Interviewer: What chemical problem does this site pose?

Designer: A binder has to cover hydrophobic side chains on several helices while accommodating the charged and polar groups among them. The target is a winged helix DNA-binding domain-containing protein from Candidatus Lokiarchaeota, possibly just one domain of it, and the binder is a nanobody. Every structure and binding effect here is a prediction from modelled interfaces, not a measurement.

Interviewer: The target sequence is: MTTKNSDIKEKMDKIGGIDKIIHSTGRLKIISLLYGIEEADFVFIRGQTGLTWGNLSVQATKLEESGYIKIEKKYKRKKPLTIASLTKEGRLAFEKYRKQMQDVLNQD

The starting nanobody is: QVQLQESGGGLVQPGGSLRLSCAASGSDFDFYFMGWYRQPPGKQREWVATILIDIFLFYADSVKGRFAISRDNAKNTVYLQMNDLKPEDTAVYYCNAPGRGVVSWGQGTQVTVSS

The predicted pose of the binder on its target:
Amino acid sequence: MTTKNSDIKEKMDKIGGIDKIIHSTGRLKIISLLYGIEEADFVFIRGQTGLTWGNLSVQATKLEESGYIKIEKKYKRKKPLTIASLTKEGRLAFEKYRKQMQDVLNQD
Amino acid sequence: QVQLQESGGGLVQPGGSLRLSCAASGSDFDFYFMGWYRQPPGKQREWVATILIDIFLFYADSVKGRFAISRDNAKNTVYLQMNDLKPEDTAVYYCNAPGRGVVSWGQGTQVTVSS
Repeated sequence: MTTKNSDIKEKMDKIGGIDKIIHSTGRLKIISLLYGIEEADFVFIRGQTGLTWGNLSVQATKLEESGYIKIEKKYKRKKPLTIASLTKEGRLAFEKYRKQMQDVLNQD
Repeated sequence: QVQLQESGGGLVQPGGSLRLSCAASGSDFDFYFMGWYRQPPGKQREWVATILIDIFLFYADSVKGRFAISRDNAKNTVYLQMNDLKPEDTAVYYCNAPGRGVVSWGQGTQVTVSS
């Protein structure tokens, strides 16, 4: 059974110390995906998350500026690829965020 | 390895409902990112809905208010409740859970909305 996003967001907005870089629809989707697969190209990330190219670019850049992901441009089979990978700092930050969210769900 | 099996598709009239299931089997699996996707005839696969960390639900604009994603952790199963179905919802539906040892698509389940 899952709780509606609006109810959880209200509870989390009341708690200080939430990571505002992660606590965003686009950035949460990106970092959650990378937590599981560690790295992926932008085509894959867009397809899995449903983000537009523009939103993906903006949100991924914000995550990189915070040190949570690394963005690299590579070539594979002569095709340009933009690759995002989760940093050690990003992994720890997401794990902390996930635990905070789980604690909110257990508050009744 | 974790295997995902979609089921619950079928033929339904416009305005009808279906519930799709995505059962996970195999070794332990972290269900923190689960998504439903669909491939309409002659088109590319597109994102439909996501459930993150058992908490957050996200939907494509075309299905908001009509579809609901949920999960049953005891059964390692994710559901997609589809209401008020329209001909445009006709597609093969897939579930996917990118993660350690799992990044592959199954066979999917066909949903056909036709009068």

How do they meet?

Designer: Numbering runs sequentially along each chain, without an antibody scheme. The binder's CDR2 lays hydrophobic side chains against target residues including L28, F94 and M101. CDR1 lies by target S32 to G36 and forms a salt bridge from its D30 to target R98. CDR3 and the framework gather around target F44 and Q48. Each candidate is compared with the parent sequence, the best design up to that point.

Interviewer: What does T50V/F56D do in CDR2?

Designer: It ranks far lower. In the parent, T50 only grazes target Q48, while F56 rests against target N5, I8, L28 and M101. The candidate has no reliable pose. A carboxylate in that oily patch is a likely cost, though the two substitutions can't be separated.

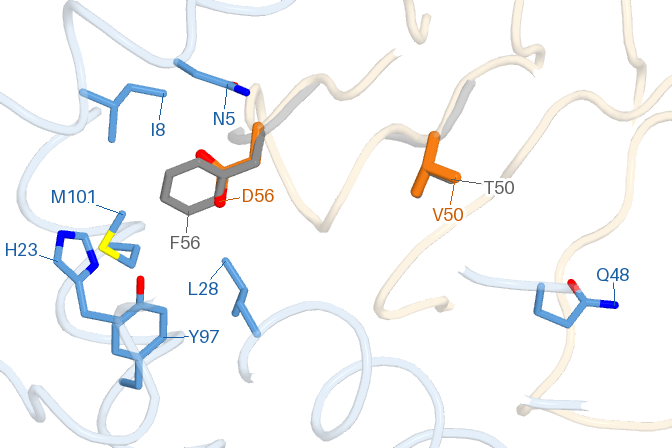
T50V/F56D overlaid on the parent's pose near target L28, Q48 and M101, with old side chains gray, new ones orange and target residues blue. Here and below, any dashes link polar atoms that lie close in one sampled model; the text counts only contacts that most of the models share.

Interviewer: And L52Y/F56H?

Designer: The predicted effect is strongly negative, and the binding mode is uncertain. L52 normally sits against target L28, K29 and S32. Tyrosine may crowd that space, and histidine is more polar than the phenylalanine it replaces. Either could be responsible.

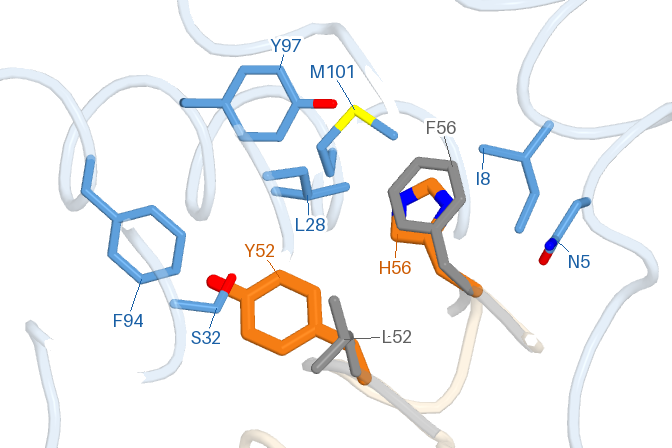
L52Y/F56H overlaid on the parent's pose near target L28, S32 and M101.

Interviewer: How does D54Q/P98V fare?

Designer: Far lower in rank, with no dependable placement. D54 in CDR2 has no consistent partner in the parent, but P98 in CDR3 nestles against target L33, F44 and Q48. Losing proline could alter both that fit and the loop's shape, though D54Q may contribute too.

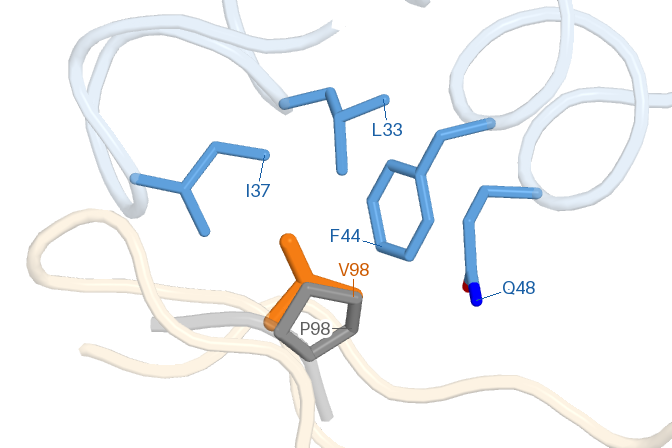
P98V overlaid on the parent's pose near target L33, F44 and Q48.

Interviewer: What about G99E in CDR3?

Designer: It is predicted to bind more weakly. Glycine and glutamate both just brush target G36 and I37, so the contacts don't explain it. The neighbouring target E38 might repel an added negative charge.

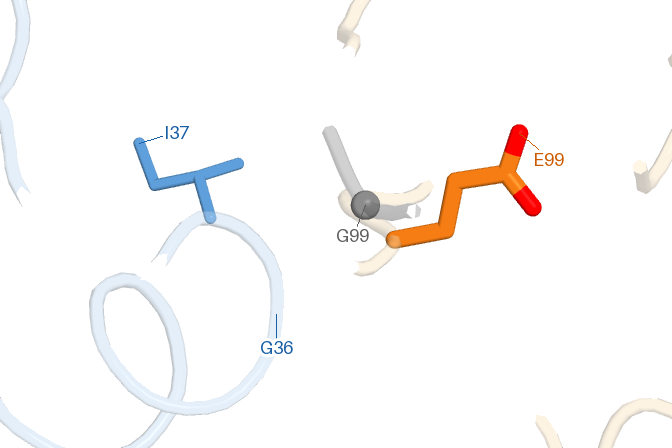
G99E beside target G36 and I37.

Interviewer: And I55M/F56D?

Designer: This candidate ranks much lower and has no trustworthy pose. The parent's I55, in CDR2, covers target I8, M101 and L105. Methionine stays hydrophobic, so I suspect the aspartate replacing F56, but neither is tested alone.

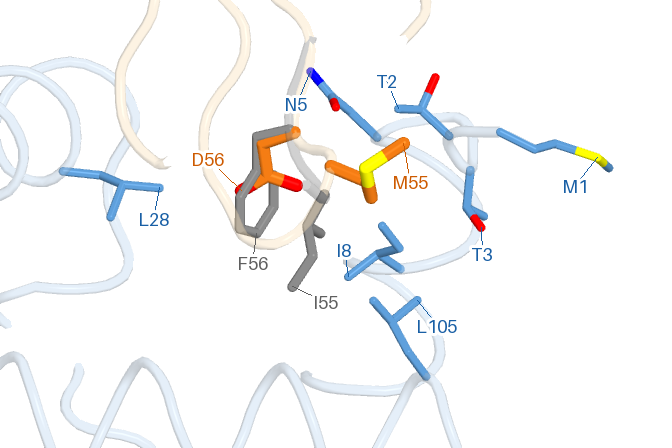
I55M/F56D overlaid on the parent's pose near target I8, L28 and L105.

Interviewer: What happens with I55W/G99S?

Designer: The predicted effect is negative. Tryptophan keeps target M101 and L105 but trades I8 for Q102, and binder I53 loses target M101. Serine at 99 only skims target I37. The bulky ring may displace its neighbour, though serine's share is unknown.

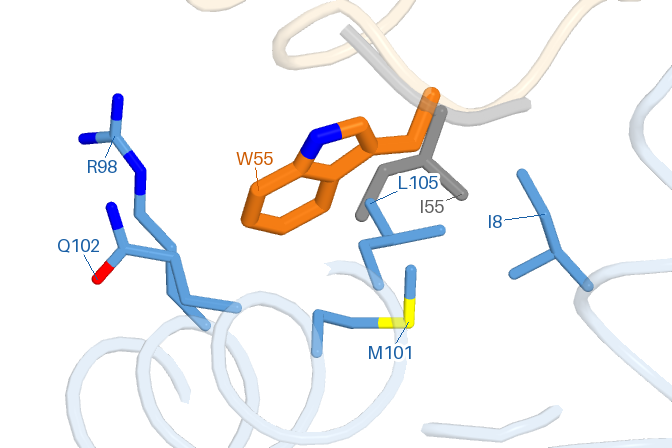
I55W among target I8, M101, Q102 and L105.

Interviewer: And L52R?

Designer: It is predicted to bind far more weakly, and no convincing pose emerges. Leucine's place against target L28, K29 and S32 probably suits a long cation poorly, particularly with K29's own positive charge nearby.

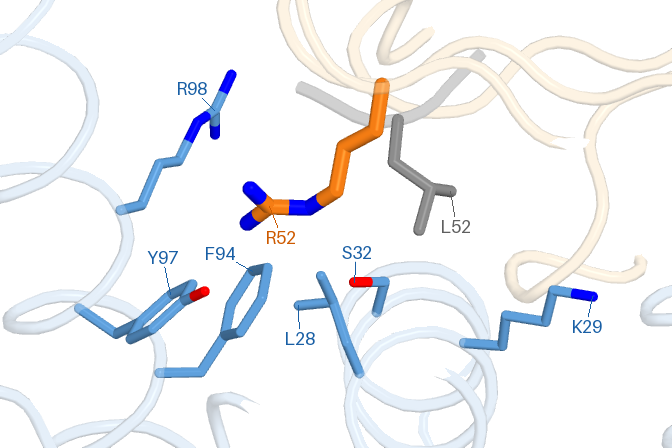
L52R overlaid on the parent's pose near target L28, K29 and S32.

Interviewer: How about Y32H/L52I?

Designer: It ranks higher and becomes the parent sequence. In CDR1, histidine keeps tyrosine's contacts with target Y35 and G36 and adds hydrogen bonds to the target backbone at S32 and G36. Isoleucine retains leucine's partners. Binder W47 also gains target K29, and F56 gains target H23 and Y97. The hydrogen bonds are a plausible cause, but the gain belongs to the pair.

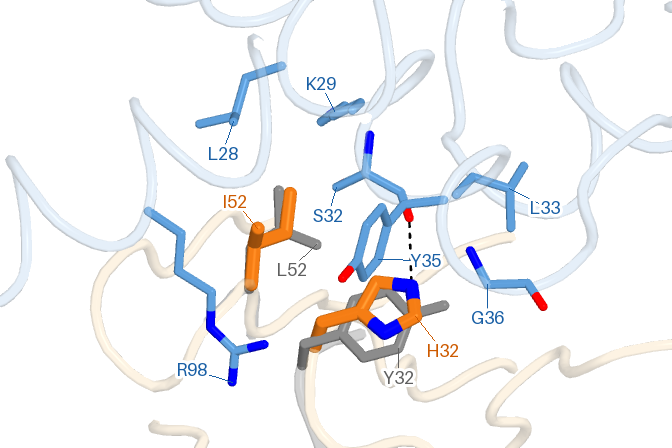
Y32H/L52I beside target L28, K29, S32, Y35 and G36.

Interviewer: What does F33H/I55Y do?

Designer: The rank drops sharply, and the pose is unresolved. In this parent, F33 in CDR1 lies against target S32, L33 and T49, and I55 against target M101, Q102 and L105. Both replacements bring polar groups into close packing, which may be costly at either position.

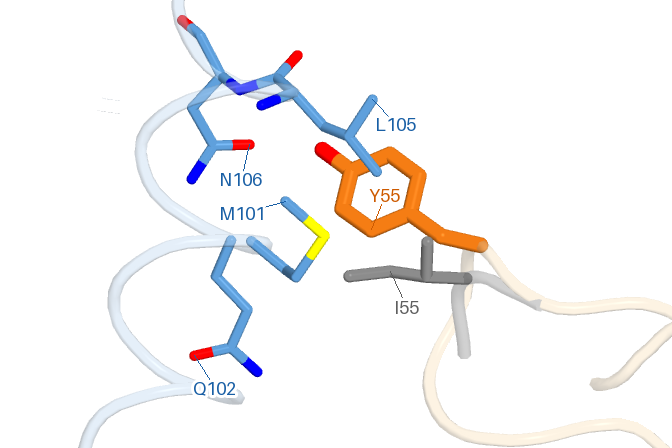
I55Y overlaid on the parent's pose near target M101, Q102 and L105.

Interviewer: And I52K?

Designer: Its predicted effect is strongly negative, with no credible placement. As with arginine, a compact hydrocarbon against target L28, K29 and S32 gives way to a long cation. I infer that this spot disfavors positive charge, extra length or both.

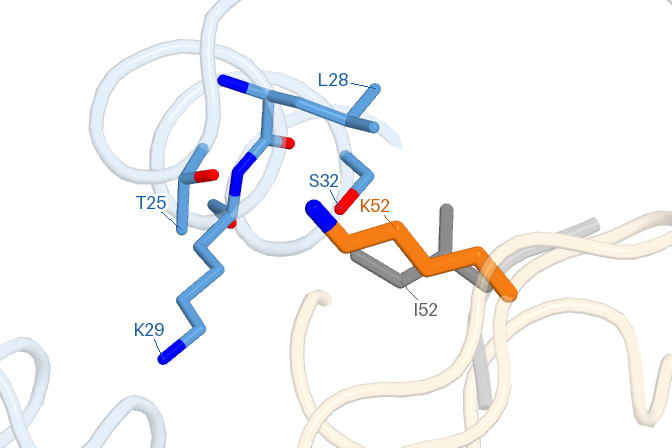
I52K overlaid on the parent's pose near target L28, K29 and S32.

Interviewer: What about I55L/V103K?

Designer: It ranks far lower, without a settled pose. Leucine moves the branch point of the side chain facing target M101, Q102 and L105. V103 in CDR3 has no stable contact in this parent, though it initially touches target F44. The contacts don't reveal which substitution matters.

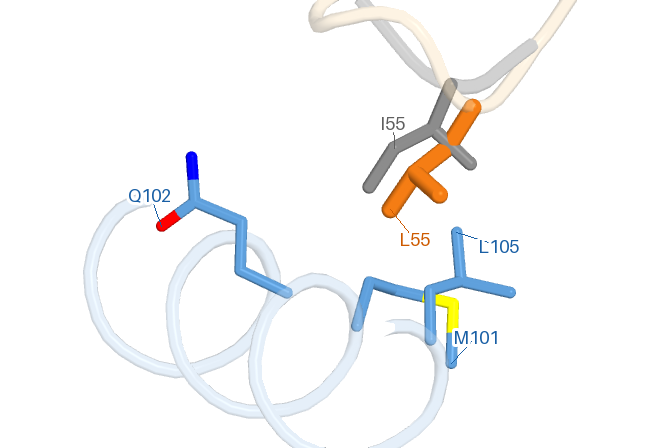
I55L overlaid on the parent's pose near target M101, Q102 and L105.

Interviewer: And G99K?

Designer: It is predicted to bind more tightly and is carried forward. Lysine, like glycine, hardly touches target G36 and I37, but binder F33 gains target Q48 and binder P98 gains target I37. Since glutamate here ranks lower, attraction toward target E38 is a reasonable guess, although no salt bridge from K99 appears.

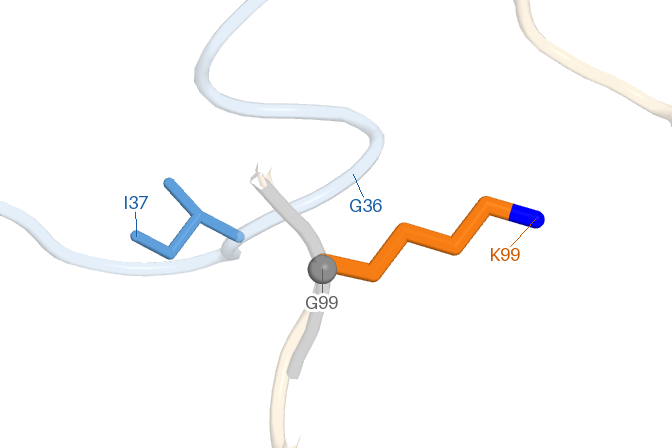
G99K beside target G36 and I37.

Interviewer: How does F58W in CDR2 fare?

Designer: Much lower in rank. Tryptophan keeps phenylalanine's contacts with target T25 and K29 and adds L28. The contacts don't account for the drop; perhaps the larger ring fits awkwardly.

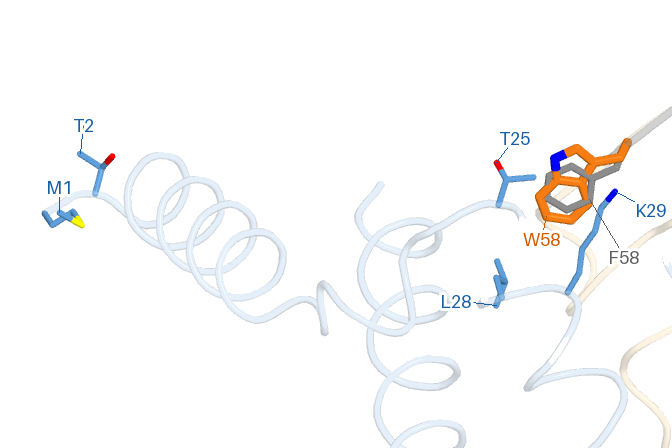
F58W against target T25, L28 and K29.

Interviewer: And L57I, next to it?

Designer: The ranking is essentially unchanged, so the parent stays. Leucine's contact with target K4 disappears, and binder I52 loses target S32. Those contacts seem to count for little here.

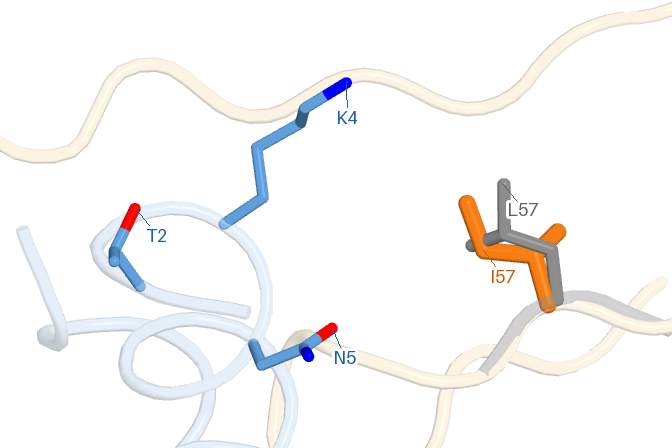
L57I near target T2, K4 and N5.

Interviewer: What does I55D do?

Designer: It is predicted to bind much more weakly. Isoleucine now touches target I8, M101 and L105, and aspartate keeps only L105. Binder F33 also loses target T49, and I53 loses target M101. A short, charged side chain appears unable to cover this hydrophobic surface.

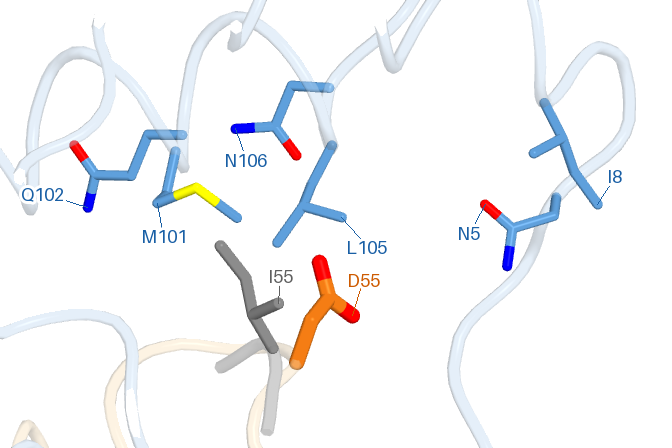
I55D near target I8, M101 and L105.

Interviewer: And T50R?

Designer: The predicted effect is large and negative. Where threonine grazes target Q48, arginine hydrogen-bonds to its backbone, and binder I53 and I55 gain target Y97 and Q102, respectively. But framework Y37 loses its own bond to that backbone and its packing against Q48, while F33 loses target T49. Arginine seems to displace a more valuable arrangement.

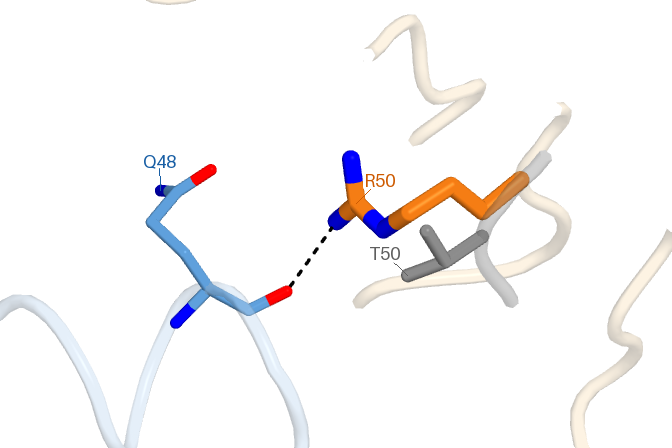
T50R beside target Q48.

Interviewer: What about F33L?

Designer: It ranks far lower, and its pose can't be trusted. Phenylalanine spans target S32, L33, Q48 and T49. Leucine is hydrophobic too, so the ring's size and flat shape probably matter.

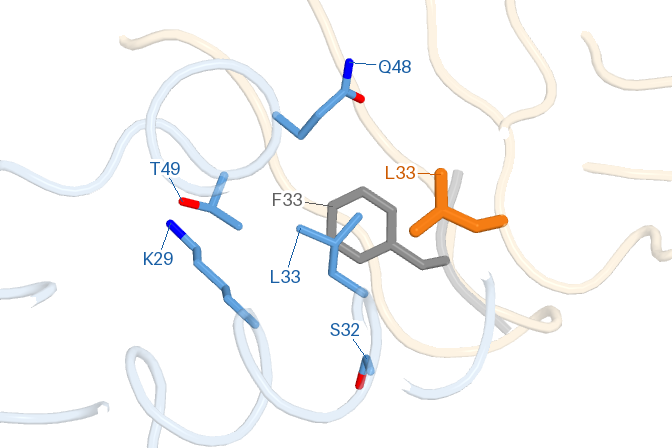
F33L overlaid on the parent's pose near target S32, L33, Q48 and T49.

Interviewer: And I53L in CDR2?

Designer: This one ranks higher and becomes the parent. Leucine keeps target F94, R98 and M101 and also reaches Y97. Binder D54 gains a salt bridge and a backbone hydrogen bond with target K4, and I55 gains target T3, though F33 loses target Q48. Branching farther from the backbone may let the loop seat better.

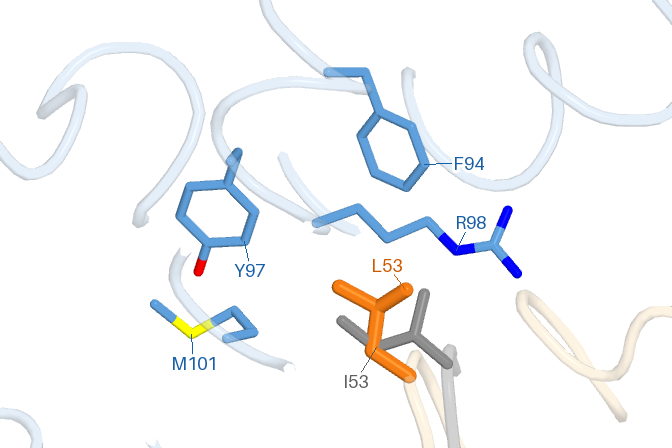
I53L among target F94, Y97, R98 and M101.

Interviewer: What happens with F58I?

Designer: Predicted binding is far weaker. Isoleucine still touches target T25 and K29, but binder I52 loses target S32, L53 loses M101 and I55 loses T3. Since tryptophan also ranks far lower, phenylalanine may be the size and shape that positions CDR2 best.

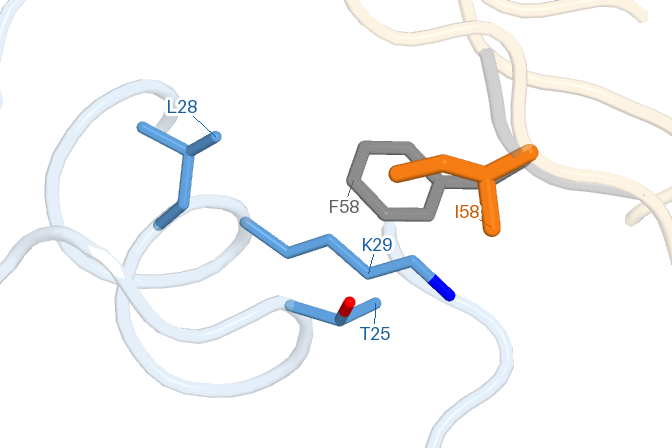
F58I against target T25, L28 and K29.

Interviewer: Which design comes out best overall?

Designer: The one carrying Y32H/L52I/I53L/G99K, which ranks far above the start and has a confidently predicted interface: QVQLQESGGGLVQPGGSLRLSCAASGSDFDFHFMGWYRQPPGKQREWVATIILDIFLFYADSVKGRFAISRDNAKNTVYLQMNDLKPEDTAVYYCNAPKRGVVSWGQGTQVTVSS

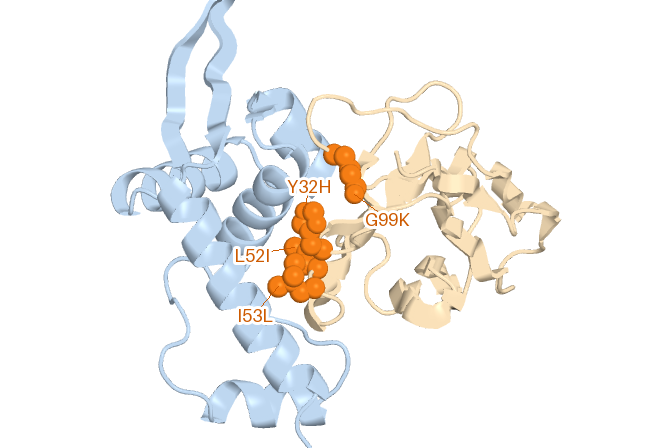
The final complex, with the target pale blue, the binder pale orange and side chains that differ from the start as orange spheres.

Interviewer: So what does this target want from a binder?

Designer: The predictions favor a closely fitted hydrophobic CDR2: isoleucine at 52 against target L28 and K29, leucine at 53 against F94, Y97 and M101, and isoleucine at 55 against M101 and L105. They favor phenylalanine at binder positions 33 and 58. Binder F56 and P98 also sit in broad hydrophobic contacts, though they are only ever replaced alongside other residues.

Around that core, the favored design has H32 bonding to the target backbone, Y37 and N96 bonding to target Q48, and lysine at 99. Its D30, D54 and R100 pair with target R98, K4 and E38, respectively.

The predictions argue against cations at binder position 52, acids at 55 and 99 and probably 56, arginine at 50, and resizing the rings at 33 and 58. They reward an extra contact only when the surrounding fit appears to survive it.